# A nanobody against a fungal CENP-V/GFA domain protein

The starting nanobody meets its target, a CENP-V/GFA domain-containing protein from Ascomycota, mainly through CDR2, with help from CDR1, CDR3 and the framework. Every structure and outcome here reflects a prediction model's reading of the interface, and none is a laboratory measurement.

Target: MRTGYCEVPHTDRGNHSVAGIVTDEFLDFSASRGNDLRQAGLTNGCKWCLCVSRWKEAFDARTGDADPKVPKVVLRATNESALKGVPIDALTKFAVDAEAPNATSSS

Starting nanobody: QVQLQESGGGLVQPGGSLRLSCAASGSISEKDLMGWYRQAPGKQREPVAISRYRLSPLYAEPVKGRFTISRDNAQNKVYLQMNSLKPEDTAVYYCWLRDIERRTPSWGQGTQVTVSS

Modelled complex:
Amino acid sequence: MRTGYCEVPHTDRGNHSVAGIVTDEFLDFSASRGNDLRQAGLTNGCKWCLCVSRWKEAFDARTGDADPKVPKVVLRATNESALKGVPIDALTKFAVDAEAPNATSSS
Amino acid sequence: QVQLQESGGGLVQPGGSLRLSCAASGSISEKDLMGWYRQAPGKQREPVAISRYRLSPLYAEPVKGRFTISRDNAQNKVYLQMNSLKPEDTAVYYCWLRDIERRTPSWGQGTQVTVSS
């Protein structure tokens, strides 16, 4: 079923449940951790269903709530199985459900 | 512009239940996120439950299994059924709506929930 959401079938061993907007900082960080998503064609600003553990690595390594390394989360498209790996307040802290013309996060 | 009005807060004994209501007025889509945050004294406002279009709700770990969010799209209301209440649930509970079409979040005025012997 195609719904525009991160579907996490029982065969998804990685739990690709976090609908995220990747940044260059995240792509660099995740590549340094063995997860090189640029090889999959991702660039800054791409929306991607991230493995919750990879999102958590960036979240845990953050230097603050404005750290661009942490991908913004699209809660509308995030599967609830992400809560098996991170708490809801972590996801909501970085949530951006729709792009607004003038919406910004502090850097 | 969306306006949110909470009701249903009050004083209740530990183990008791309360049902919070939030009525939304204005231009509301069923695809907008609606939910509840809470703020206990001396703490930051935190998410409790978030209702989502065509997906199961998200719950904070301390309330899983005890709180249930539901939504009445025909009346533009969201409810929070709070069971098995504990003193640590004491907080001001805020109704919250986030416009998934790029408007800023809306907040209610808050309703006090106090769980005390």

Numbering runs sequentially along each chain, without an antibody scheme. The binder's Pro47, Ile50 and Leu58 gather around target Ile88, while its Arg52 hydrogen-bonds to the backbone of target Leu75 and Thr78. Each variant is compared with the parent sequence, the best design up to that point.

## The CDR contacts around target Arg76

In CDR3, p.Ile100Leu likely makes a looser binder than the parent sequence, going by the prediction. Ile100 rests against target Arg76, whereas the leucine variant cannot be placed reliably. The residues differ only in branching, so shape may matter here.

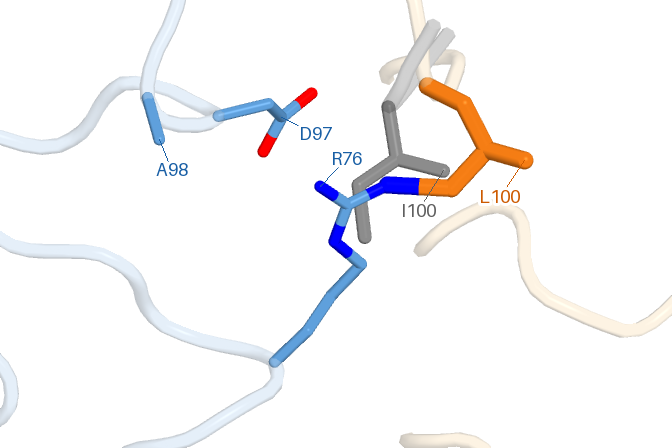
The p.Ile100Leu site with target Arg76, Asp97 and Ala98, showing the old side chain in gray, the new in orange and target residues in blue. The close-ups each come from a single predicted structure, whose polar contacts are dashed; the text goes by what most predictions agree on, which may be fewer bonds.

It would seem that p.Leu55Gln with p.Tyr59Phe, both in CDR2, lowers predicted affinity. Leu55 lies against target Tyr5, and Tyr59 only grazes target Leu83 and Ile88. The variant has no dependable pose. A polar amide may suit the Tyr5 ring less than leucine does, but either mutation could be responsible.

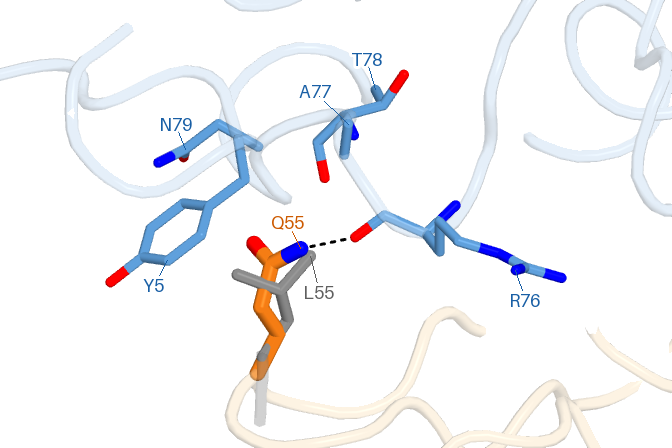
The p.Leu55Gln site with target Tyr5, Arg76 and Ala77.

Carrying p.Ile100Phe, the modelled complex appears less stable than the parent's. An aromatic ring can stack on arginine, yet the isoleucine's contact with target Arg76 gives way to an uncertain placement of the binder.

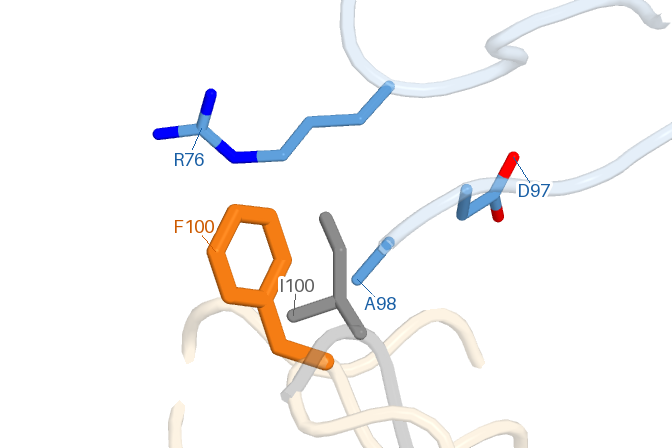
The p.Ile100Phe variant laid onto the parent's pose, with target Arg76, Asp97 and Ala98.

In CDR1, p.Leu33Arg is predicted to loosen binding. Leu33 sits against target Leu75 and Asp97. Arginine might pair with that aspartate, but no convincing arrangement emerges, perhaps because a charge fits poorly beside Leu75.

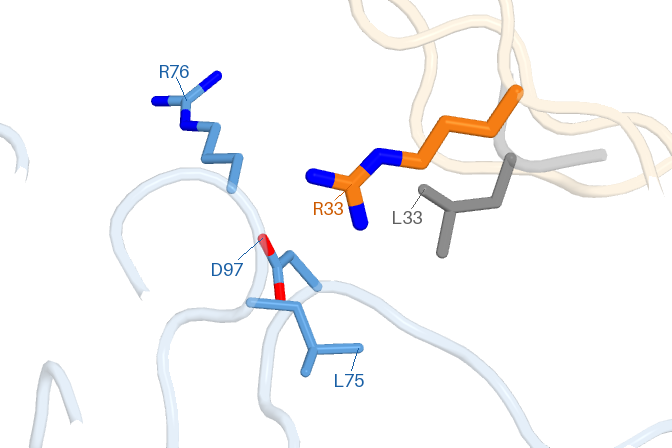
The p.Leu33Arg site with target Leu75, Arg76 and Asp97.

Together, p.Leu33Lys and p.Leu58Phe seem to leave computed affinity lower. Lysine again puts a charge where leucine meets target Leu75, while phenylalanine enlarges a CDR2 side chain nestled among target Glu80, Leu83 and Ile88. The docking becomes uncertain, and the two effects cannot be separated.

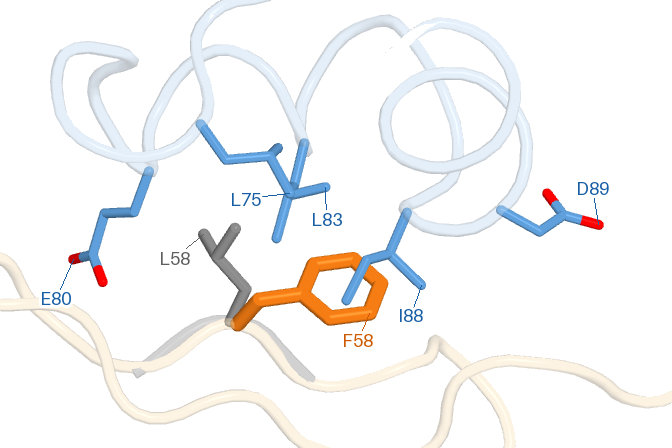
The p.Leu58Phe site, with the variant laid onto the parent's pose beside target Glu80, Leu83 and Ile88.

With p.Leu58Phe and p.Arg102Ser, the modelled complex appears less stable. Again there is no trustworthy pose. The binder's Arg102, in CDR3, has no consistent target contact to lose, so I suspect the ring crowds the site Leu58 fills, although p.Leu58Phe is never tested alone.

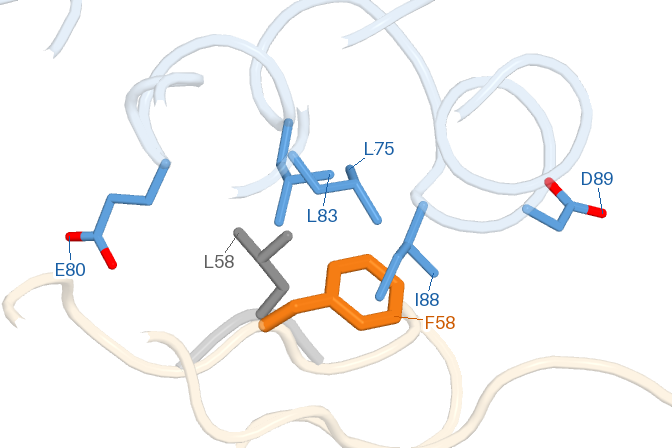
The p.Leu58Phe site in this second pairing, laid onto the parent's pose with target Leu75, Glu80, Leu83 and Ile88.

## CDR3 and the target loop from Val96 to Glu99

The mutation p.Arg98Tyr likely makes a far tighter binder, according to the prediction. The binder's Arg98 merely brushes target Val96 and Asp97. Tyrosine hydrogen-bonds to the Val96 backbone and lies against Asp97 and Ala98, plausibly giving this loop a flat surface to settle on. This variant becomes the parent sequence.

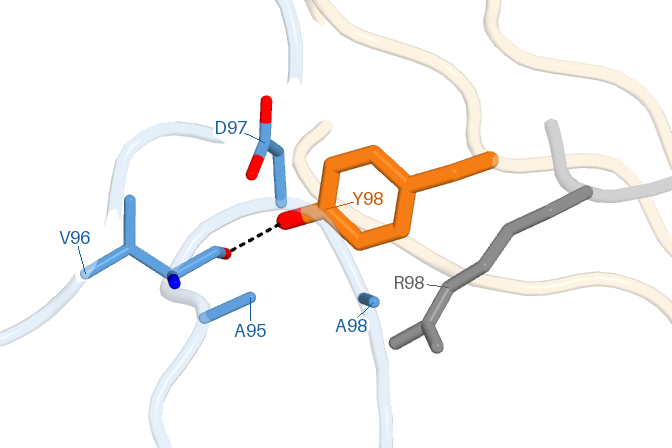
The p.Arg98Tyr site with target Val96, Asp97 and Ala98.

It would seem that p.Tyr98Phe with p.Pro105Asn raises predicted affinity. Phenylalanine gives up the bond to target Val96 but keeps the contacts with Asp97 and Ala98, so the hydroxyl looks dispensable in this pairing. Nearby in CDR3, proline simply leans on target Glu99, whereas asparagine can donate a hydrogen bond and makes one to its backbone. Both mutations are carried forward, with the credit undivided.

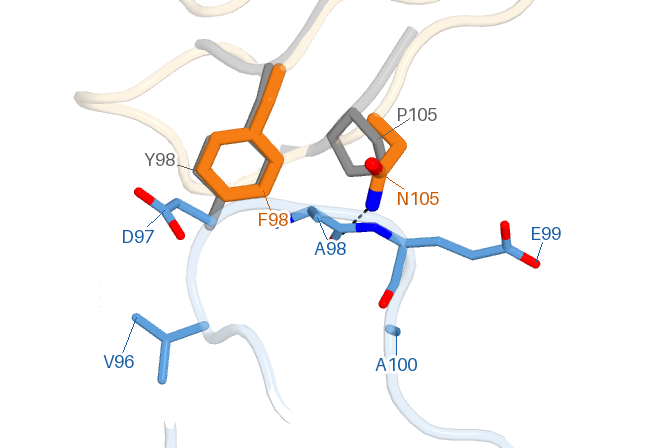
The p.Tyr98Phe and p.Pro105Asn sites with target Val96, Asp97, Ala98 and Glu99.

Carrying p.Phe98Leu, the modelled complex appears far less stable. The ring's contacts with target Asp97 and Ala98 give way to an unresolved pose. Hydrophobicity alone seems insufficient, and leucine may lack the reach or flat face this loop needs.

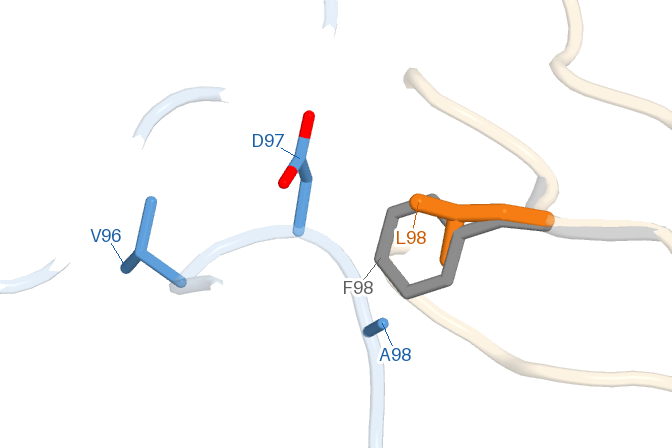
The p.Phe98Leu site with target Val96, Asp97 and Ala98.

Combining p.Ile50Leu and p.Phe98Arg is predicted to give a looser binder. In CDR2, leucine touches target Ile88 as isoleucine does. Arginine bonds to the target Val96 backbone and stays against Asp97, but gives up Ala98, and the binder's Asn105 loses its backbone bond to target Glu99. Those losses may contribute, as may a subtly different fit at position 50.

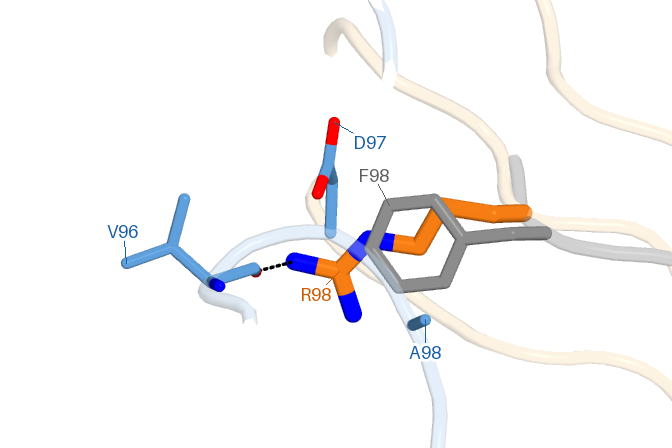
The p.Phe98Arg site in the variant with p.Ile50Leu, beside target Val96, Asp97 and Ala98.

Pairing p.Ser56Arg with p.Phe98Arg seems to leave computed affinity higher. In this parent, CDR2's Ser56 hardly reaches target Glu80, while the longer, positive arginine lies against that acid. Arg98 makes the same contacts as in the previous variant, and Asn105 again loses its backbone bond. Elsewhere, binder Tyr37 gains a bond to the target Glu99 backbone and binder Arg54 meets target Tyr5, though binder Glu46 comes close to the like-charged target Asp89. The contrast suggests that the partner mutation matters, without isolating p.Ser56Arg. This is the new parent sequence.

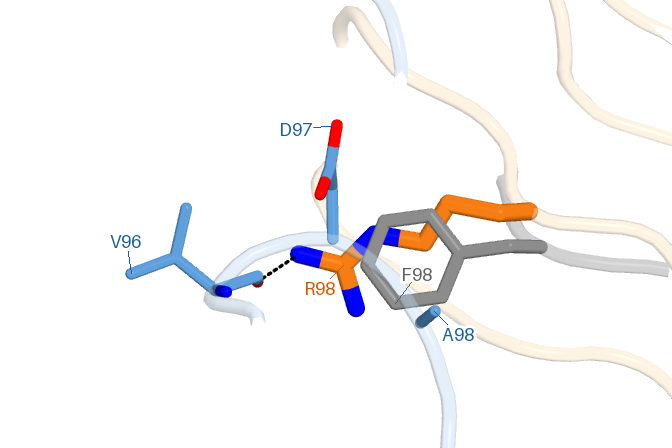
The p.Phe98Arg site in the variant with p.Ser56Arg, beside target Val96, Asp97 and Ala98.

## Across the three CDRs

With p.Glu30Ser and p.Leu33Pro in CDR1, the modelled complex appears far less stable. Neither glutamate nor serine at position 30 engages the target consistently. Leu33 now lies against target Arg76 and Asp97, and proline keeps only a glancing touch on Asp97. Lost packing or a constrained backbone makes proline the likelier cause, though the pair is tested together.

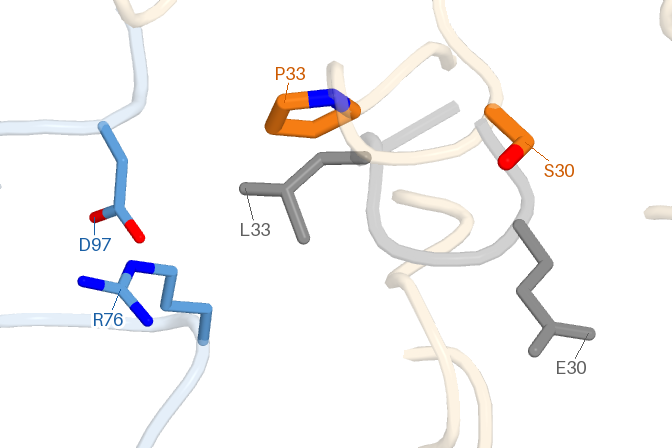
The p.Leu33Pro and p.Glu30Ser sites with target Arg76 and Asp97.

In CDR2, p.Pro57Phe likely loosens binding in the prediction. Both residues only skim target Glu80, and binder Glu46 is no longer close to target Asp89, which ought to help. The contacts do not explain this result, though proline may help hold the loop's shape.

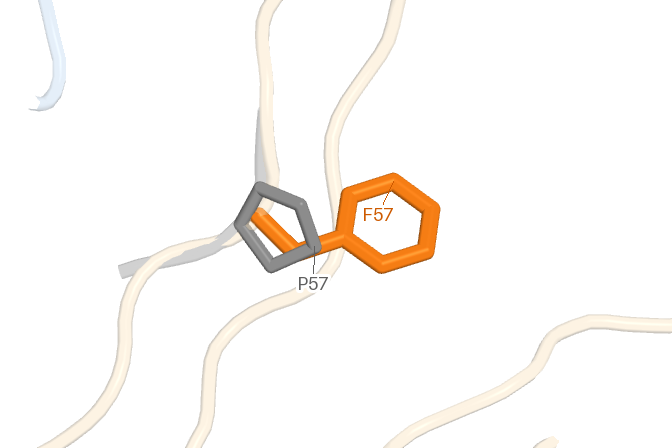
The p.Pro57Phe site, with no target residue near enough to be drawn.

It would seem that p.Ile100Tyr leaves predicted affinity about where it was. Tyrosine rests on target Arg76 as isoleucine does, adding no new interaction. Its tolerance, unlike that of leucine and phenylalanine, could reflect either the side chain or the changed parent. Ile100 stays.

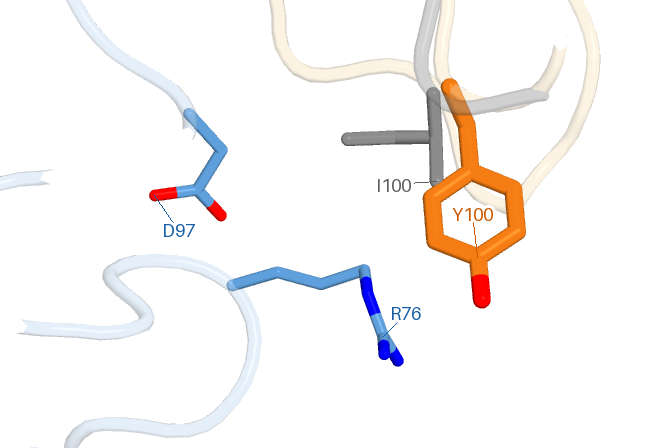
The p.Ile100Tyr site with target Arg76 and Asp97.

Carrying p.Asn105Glu, the modelled complex appears far less stable. In this parent, the binder's Asn105 lies against target Glu99 and hydrogen-bonds to it. Glutamate keeps the contact and bonds to the backbone, but sets one negative charge beside another, which is the probable cost. Binder Arg54 also leaves target Tyr5, and easing the Glu46 approach to target Asp89 does not compensate.

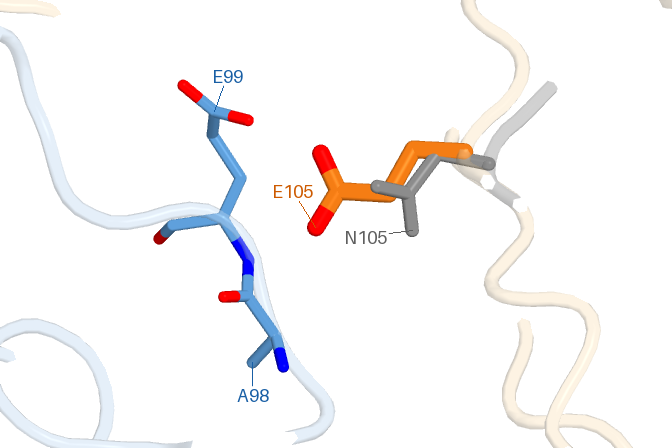
The p.Asn105Glu site with target Ala98 and Glu99.

In CDR2, p.Arg52Trp is predicted to make a far looser binder. Arginine hydrogen-bonds to the backbone of target Leu75 and Thr78, and with tryptophan the binder finds no settled position. A rigid indole with a single donor probably cannot reproduce that bridge.

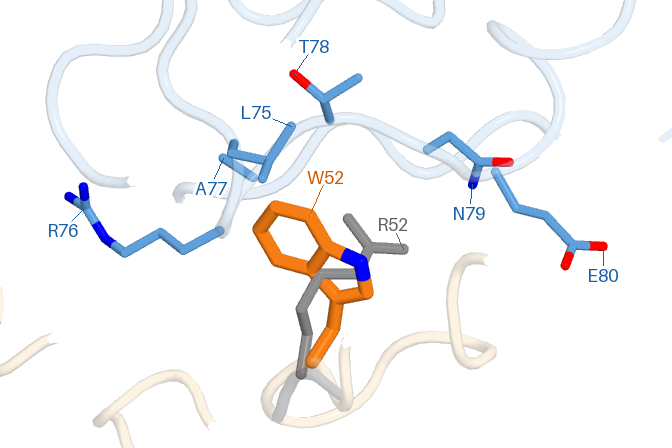
The p.Arg52Trp variant laid onto the parent's pose, with target Leu75, Arg76, Thr78 and Glu80.

The mutation p.Leu33Asp seems to leave computed affinity far lower. Leucine's packing against target Arg76 and Asp97 is replaced by an unreliable pose. Aspartate is shorter and may be repelled by Asp97, but positive residues also fare poorly here, so losing the nonpolar surface is the more general explanation.

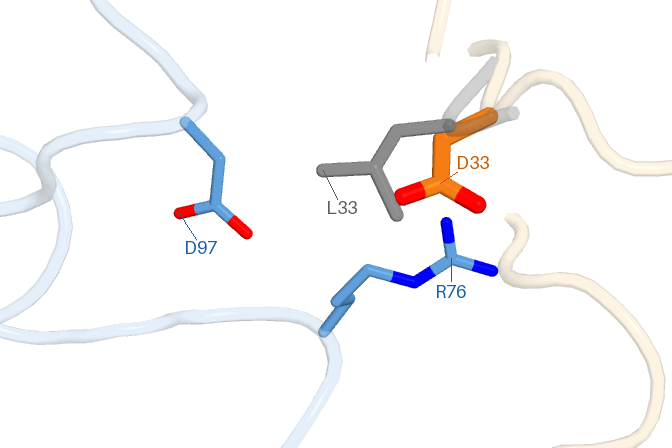
The p.Leu33Asp site with target Arg76 and Asp97.

## The whole interface

The best design is the parent sequence established by p.Ser56Arg with p.Phe98Arg: QVQLQESGGGLVQPGGSLRLSCAASGSISEKDLMGWYRQAPGKQREPVAISRYRLRPLYAEPVKGRFTISRDNAQNKVYLQMNSLKPEDTAVYYCWLRDIERRTNSWGQGTQVTVSS

Position 98 has returned to arginine, so the net changes are p.Ser56Arg and p.Pro105Asn. Predicted binding is far better than at the start, although the modelled interface is only moderately certain.

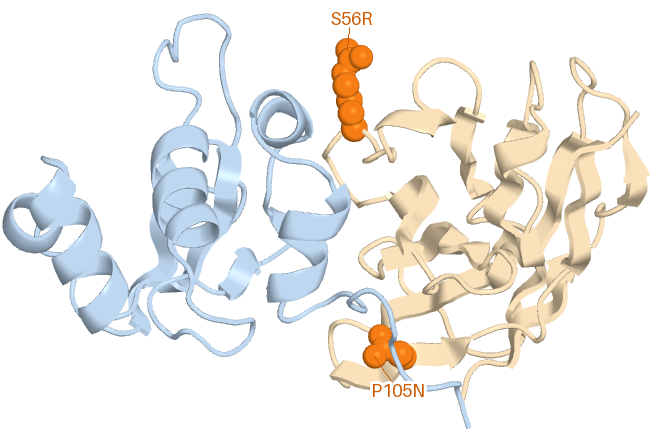
The final complex, with the target pale blue, the binder pale orange and side chains that differ from the start as orange spheres.

The predictions favor a binder that covers target Leu75, Leu83 and Ile88 with aliphatic side chains, here Ile50 and Leu58 beside Pro47. They favor keeping Leu33 against target Arg76 and Asp97, Leu55 against target Tyr5, and Arg52 as a donor to the target backbone. Target acids pair well with positive or neutral polar binder residues: Arg54 with Glu7, Arg56 with Glu80 and Asn105 with Glu99. Binder position 98 appears to want a long side chain with a flat group, either aromatic or arginine depending on context, while position 100 accepts isoleucine or tyrosine.

The predictions argue against charge at binder position 33, tryptophan at 52, phenylalanine at 57, leucine at 98 and an acid at 105. Proline at 33 and a ring at 58 also look unfavorable, though both appear only in paired mutations.